Side-chain substitutions in a minibinder against a bacterial addiction module antidote protein

The site on this bacterial addiction module antidote protein posed a problem of mixed chemistry. Its helices presented leucine, isoleucine and alanine side chains, interspersed with glutamate, asparagine and threonine and bordered by loops. A binder had to cover the nonpolar surface without leaving polar groups buried and unpaired.

Target sequence: MTATKNVKSQKNDYPASVDHNAAMIEELRADPDYANAYLANALEEINEPGGLGGFLVALRQVIEARGGISEAARKSGLARQSIYRALSPNGNPTITTLAQLTSVAGLQFTLSKSSH

Starting binder, 68 residues in three helices: SESELRRLVFELLQSAARQVGGDSDRARKVVRKFAEWLKQQLEQEGYEADVREEVMQQAVDAVLAEID

Predicted complex (target, then binder):
């Protein structure tokens, strides 16, 4: 095995802004009720300037918190690259793609035992 | 197809309502806001106006009835 561990471990960035996404994902993973509220808040603002992009990012973060992008790809049938592209701040997914991703994100309340 | 569109729109609106939880007034407001956005997206995807209006009205009515 070649030495991939020889990649410099030194940070090239100012780390605070890089760590905010990871910190959010951990909070969402630790608290499913907060994750639901986070998505609901993003949905309430969807028609505001930048609101779609905010919702798409929130949805990606919840997916990352609930099993990761690889599992979402397997469940939805979408390629990983397609999910990243759709759930970017500038994404514009079709309604079909959005429905697939909301289903996977644990809005799978229609697939679980609760009312759907 | 129109039946597939009905299913997608209903599922999206239902999901939105369920994200809000137990506050019925908030859930109805979120459903209506999301429905406005979805209607714009249907237009962008090329659906005809009568199809968009009928599908949206049916889905909103069904989801609002579920909230009640």

At the start, the binder's first helix reached the target through Leu12, Arg18 and Gln19. Its second helix ran across the site, from Arg26 beside target Glu44 to Glu45 beside target Ile95. All structures and outcomes described here came from computation, and none was measured by experiment. Each candidate made one substitution in the reference, meaning the best binder up to that point, and was compared with it.

1. Alanine 62, on the binder's third helix and without a lasting target contact, was changed to glutamate. This candidate was predicted to bind about as tightly as the reference. Glu62 also stayed clear of the target, which probably left the added charge with little influence.

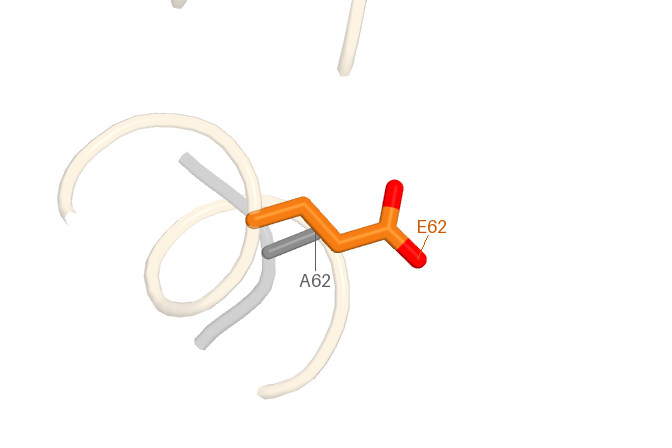
Alanine 62 to glutamate, with the old side chain gray and the new one orange; target residues, blue in close-ups, are too distant to appear here. Each close-up shows one of several predicted models, with close polar atoms joined by dashes; some don't hold up in repeat predictions, and the text doesn't count them.

2. Glutamate 45 of the second helix was shortened to aspartate. It had rested against target Thr94 and Ile95 and hydrogen-bonded to the Ile95 backbone. Following this substitution, the target was expected to be bound less well. Asp45 kept the bond but lost the packing, and binder Leu38 left target Ile95. The shorter chain may have held the bond at the expense of nearby fit.

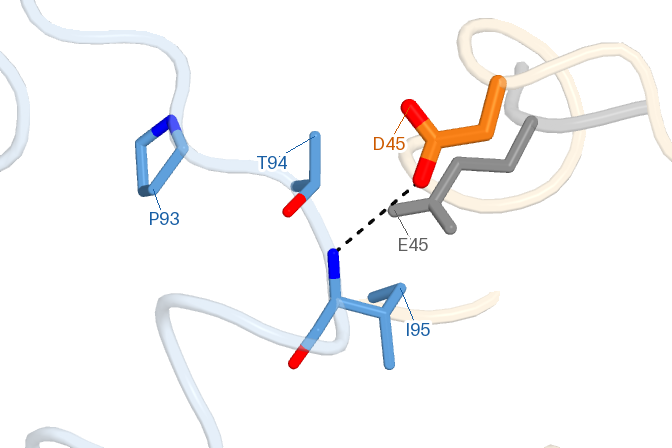
Glutamate 45 to aspartate, beside target Pro93, Thr94 and Ile95.

3. Glutamate 66, a third-helix residue with no persistent partner on the target, was changed to tyrosine. Computed binding resembled that of the reference. The ring found no steady partner either, suggesting that this position lay outside the working interface.

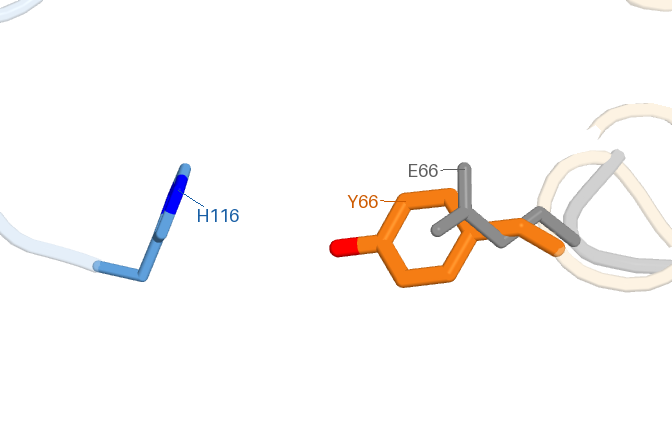
Glutamate 66 to tyrosine, with target His116.

4. Tryptophan 37 of the second helix, which lay against target Ile46, Leu52 and Leu98, was changed to tyrosine. In the model, this left the binder far better at binding, and the candidate became the reference. Tyr37 touched the same residues, while binder Ala16 reached target Leu43, binder Val20 reached target Ala40, and binder Gln19 hydrogen-bonded to the target Asn36 backbone. A slimmer side chain than the indole may have let the helices settle closer.

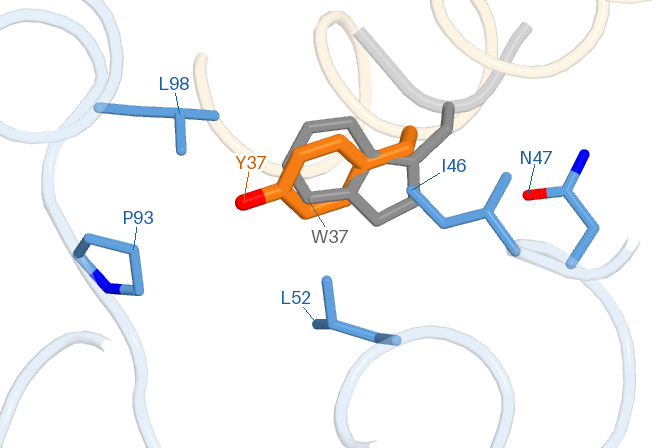
Tryptophan 37 to tyrosine, among target Ile46, Asn47, Leu52, Pro93 and Leu98.

5. Leucine 12 of the first helix, nestled against target Leu98, Ala99 and Thr102, was changed to phenylalanine. The substitution greatly weakened predicted affinity. Phe12 kept those neighbours and added target Ile95, but binder Ala16 left target Leu43 and binder Phe34 left target Phe55. The ring was probably too bulky, propping the surfaces apart elsewhere.

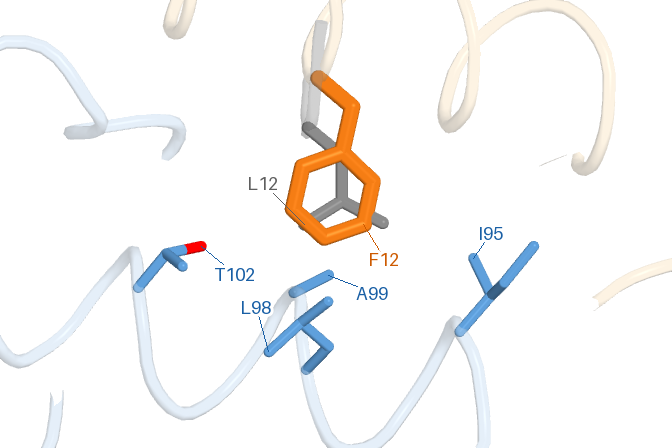
Leucine 12 to phenylalanine, facing target Ile95, Leu98, Ala99 and Thr102.

6. Tyrosine 37, in contact with target Ile46, Leu52 and Leu98, was changed to arginine. This binder was predicted to hold the target much as the reference did, and tyrosine stayed. Arg37 lost target Leu98 but kept Ile46 and Leu52 and hydrogen-bonded to the Ile46 backbone. Its hydrocarbon stem and polar tip apparently made up for the missing ring.

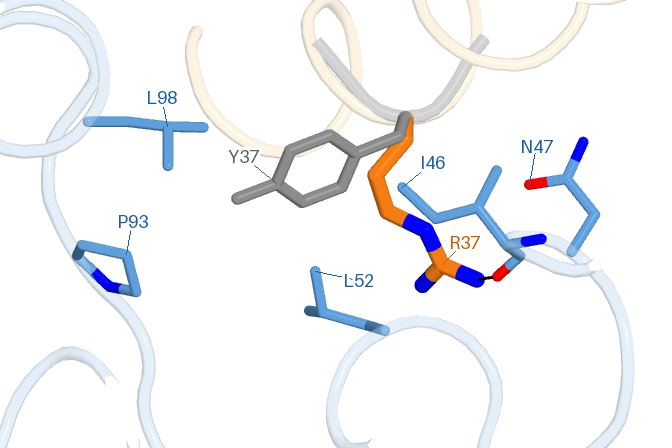
Tyrosine 37 to arginine, with target Ile46, Asn47, Leu52 and Leu98.

7. Arginine 26 of the second helix was changed to methionine. It had hydrogen-bonded to target Asn41 and lain against target Glu44 in a salt bridge. Afterwards, the target was expected to be bound about equally well. Met26 kept only the Glu44 packing, but binder Lys29 took over the salt bridge, which may have offset the loss.

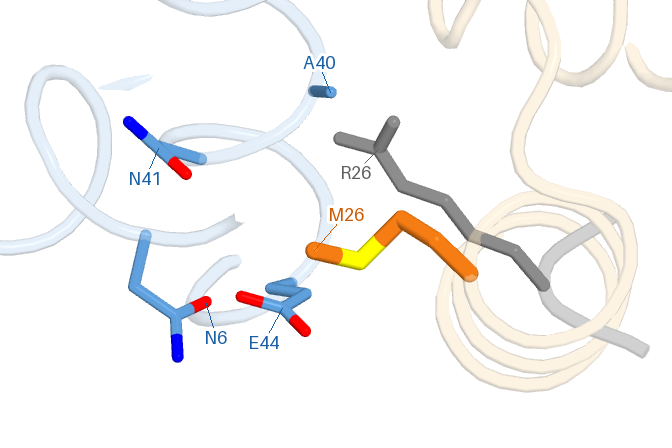
Arginine 26 to methionine, near target Ala40, Asn41 and Glu44.

8. Glutamate 45, which touched target Thr94 and bonded to the Ile95 backbone, was changed to lysine. Modelled binding trailed that of the reference. Lys45 only grazed Thr94 and lost the bond. Target Ile95 sat at the start of a helix, where exposed backbone NH groups favor an acceptor, so lysine's inability to accept a hydrogen bond was a likely cause.

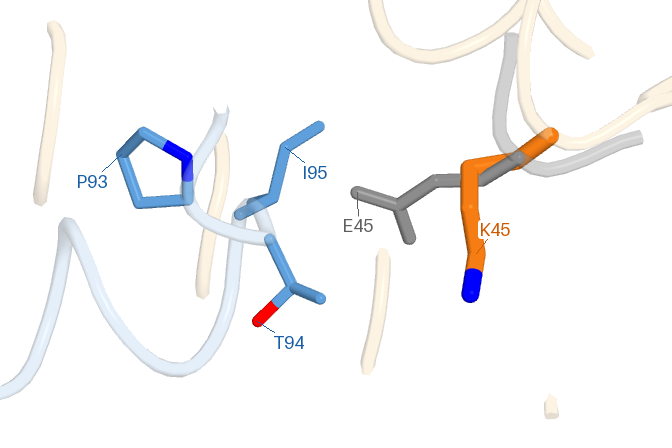
Glutamate 45 to lysine, beside target Pro93, Thr94 and Ile95.

9. Glutamate 45, with the same hold on target Thr94 and Ile95, was changed to histidine. In the model, the binder appeared far worse at binding. His45 still lay against Thr94 but made no backbone bond, and a new hydrogen bond from binder Gln41 to target Asn92 did not compensate. Packing alone seemed insufficient here.

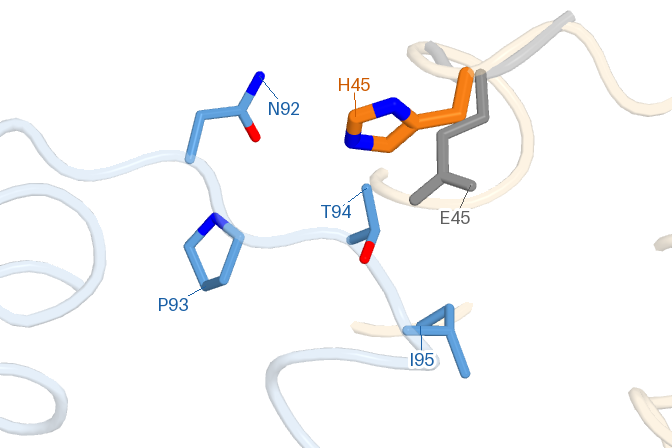
Glutamate 45 to histidine, with target Asn92, Pro93, Thr94 and Ile95.

10. Arginine 18 of the first helix was changed to serine. It had touched target Phe109 in the starting design but had no stable contact in the reference. The substitution improved predicted affinity, and this candidate became the reference. Ser18 lay against Phe109, perhaps because a small side chain fitted that loop more easily. Other first-helix contacts lapsed, however, so the contacts explained the gain only in part.

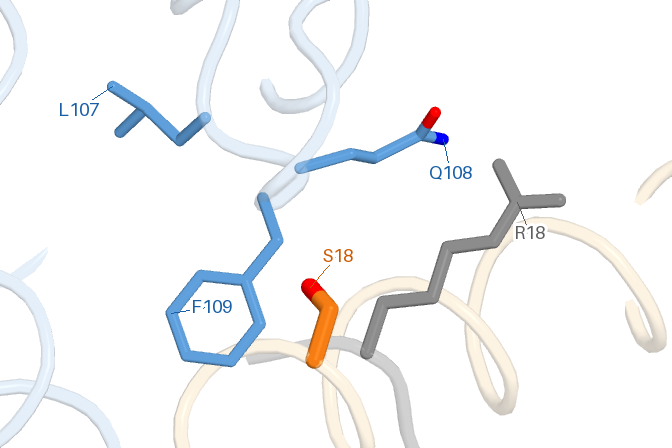
Arginine 18 to serine, next to target Leu107, Gln108 and Phe109.

11. Lysine 29 of the second helix, which only brushed target Glu44, was changed to valine. The candidate was predicted to bind much like the reference. Val29 made no lasting contact. With binder Arg26 already paired to Glu44, the lysine was probably dispensable.

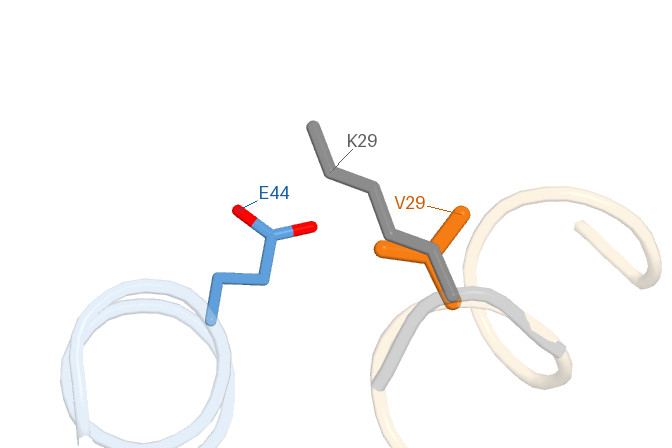
Lysine 29 to valine, with target Glu44.

12. Leucine 38 of the second helix, seated against target Ile95, was changed to tyrosine. Following the substitution, the target was expected to be bound far less well. Tyr38 touched both Ile95 and Leu98 of the target, and the contacts alone did not explain the drop. The ring may have crowded this nonpolar patch or buried its hydroxyl without a partner.

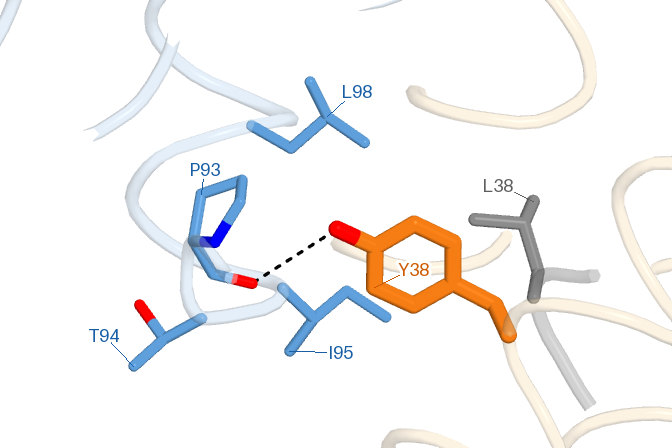
Leucine 38 to tyrosine, facing target Pro93, Thr94, Ile95 and Leu98.

13. Glutamate 45, still against target Thr94 and bonded to the Ile95 backbone, was changed to histidine, now with binder Ser18 present. Computed binding fell far behind that of the reference. His45 again kept the packing and lost the bond, supporting the inference that the backbone interaction mattered.

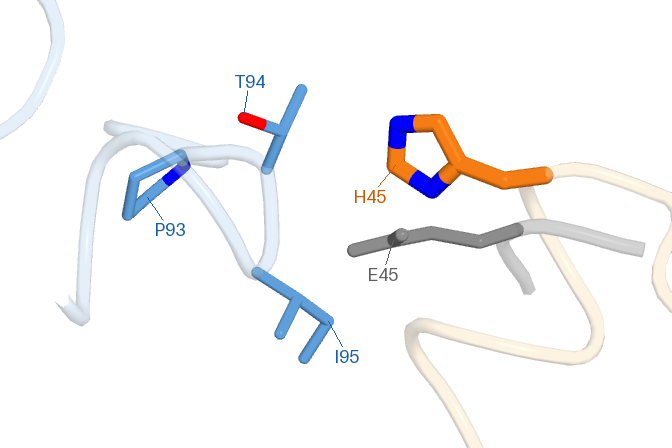
Glutamate 45 to histidine, beside target Pro93, Thr94 and Ile95.

14. Glutamate 45, the partner of target Thr94 and the Ile95 backbone, was changed to leucine. The model showed a much poorer binder. Leu45 merely skimmed Ile95, and binder Leu38 and Phe34 parted from target Ile95 and Phe55, respectively. A hydrocarbon side chain could not supply the hydrogen bond, and its absence may have loosened the second helix's seating.

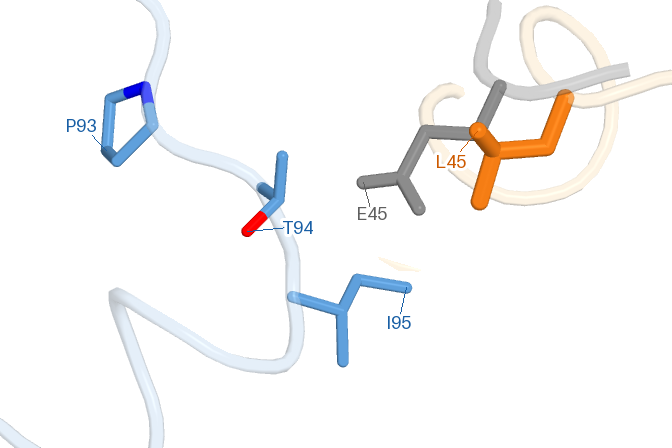
Glutamate 45 to leucine, near target Pro93, Thr94 and Ile95.

15. Phenylalanine 34 of the second helix, set among target Leu43, Ile46 and Phe55, was changed to methionine. This weakened predicted affinity. Met34 retained Ile46 and Phe55 but no longer reached Leu43. The narrow, flexible chain probably covered the patch less completely than the flat ring.

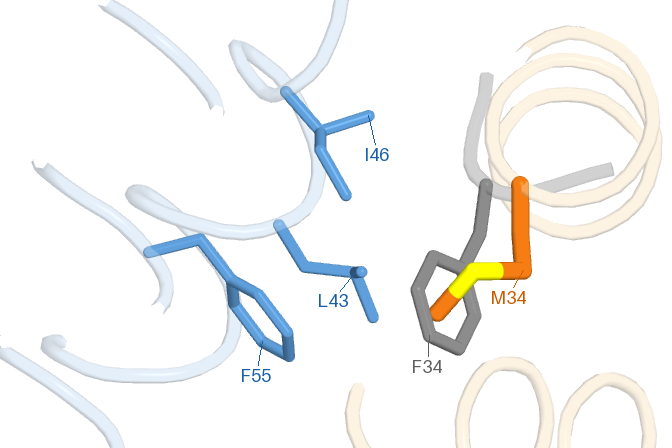
Phenylalanine 34 to methionine, among target Leu43, Ile46 and Phe55.

16. Glutamate 45, touching target Thr94 and bonded to the Ile95 backbone, was changed to aspartate in the binder carrying Tyr37 and Ser18. It was predicted to bind about as tightly as the reference, and glutamate stayed. Asp45 kept the bond and, unlike in candidate 2, the Thr94 contact. Whether the shorter acid sufficed seemed to depend on the surrounding interface.

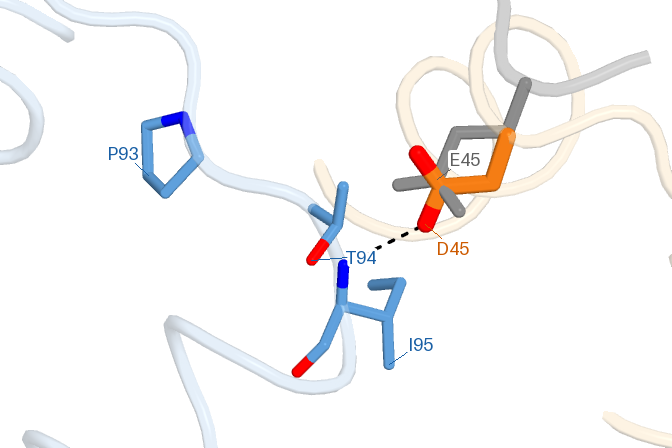
Glutamate 45 to aspartate, with target Pro93, Thr94 and Ile95.

17. Glutamate 11 of the first helix, which did not consistently touch the target, was changed to alanine. The target was then expected to be bound about as well as by the reference. Ala11 was likewise unengaged, so the acid had probably contributed little.

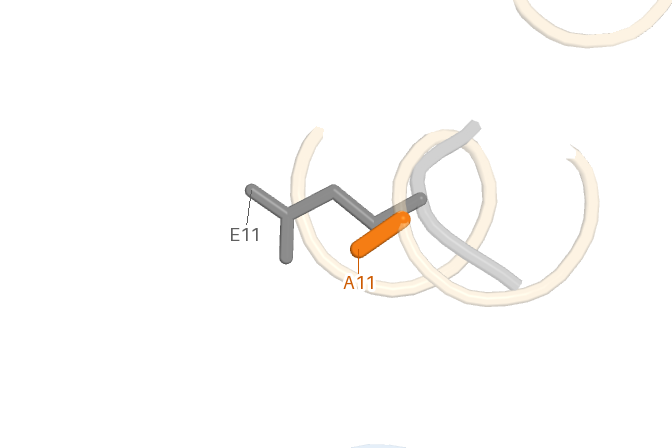
Glutamate 11 to alanine, with no target residue near enough to draw.

18. Lysine 39, on the second helix but without a regular target partner, was changed to phenylalanine. Modelled binding was similar to that of the reference. Phe39 found no partner either, and its added nonpolar surface presumably went unused.

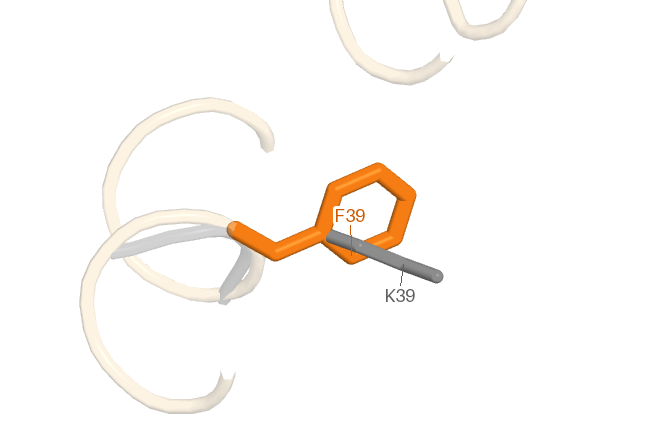
Lysine 39 to phenylalanine, with no target residue close enough to show.

19. Valine 20, in a binder loop and in glancing contact with target Ala40, was changed to methionine. In the model, the binder appeared no better or worse, and valine stayed. Met20 spread over target Ala40, Leu43 and Glu44, while binder Arg26 and Glu36 lost their packing against target Glu44 and Asn47, respectively. The gains and losses may have cancelled.

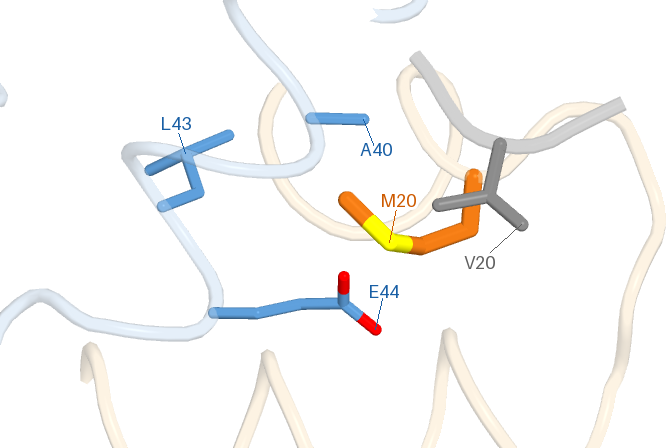
Valine 20 to methionine, beside target Ala40, Leu43 and Glu44.

The best design was candidate 10, which carried tryptophan 37 to tyrosine and arginine 18 to serine. It was predicted to bind far better than the start, with a confidently modelled interface.

Final binder: SESELRRLVFELLQSAASQVGGDSDRARKVVRKFAEYLKQQLEQEGYEADVREEVMQQAVDAVLAEID

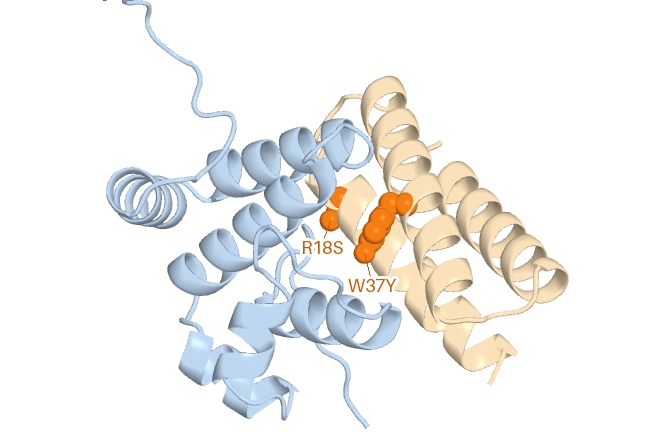
The whole final complex, with the target pale blue, the binder pale orange, and the substituted Ser18 and Tyr37 side chains as orange spheres.

The predictions favored a closely fitted nonpolar core: binder Leu12 against target Leu98, Ala99 and Thr102, binder Leu38 against target Ile95, and binder Phe34 across target Leu43, Ile46 and Phe55. Aromatic replacements for either leucine were strongly disfavored even though they touched more of the target, and methionine did not match the ring at 34. At binder position 37, tyrosine did far better than tryptophan and arginine did about as well as tyrosine, suggesting a need for a slimmer side chain that still reaches target Ile46 and Leu52. Serine was preferred to arginine at 18, beside target Phe109.

The clearest polar preference was for an acid at binder position 45, bonded to the target Ile95 backbone. Glutamate was the dependable choice, aspartate matched it in only one setting, and the predictions argued against lysine and especially histidine and leucine. Binder Arg26 proved replaceable in a model where Lys29 took over its salt bridge to target Glu44. The substitutions tried at peripheral binder positions 11, 20, 29, 39, 62 and 66 made little predicted difference.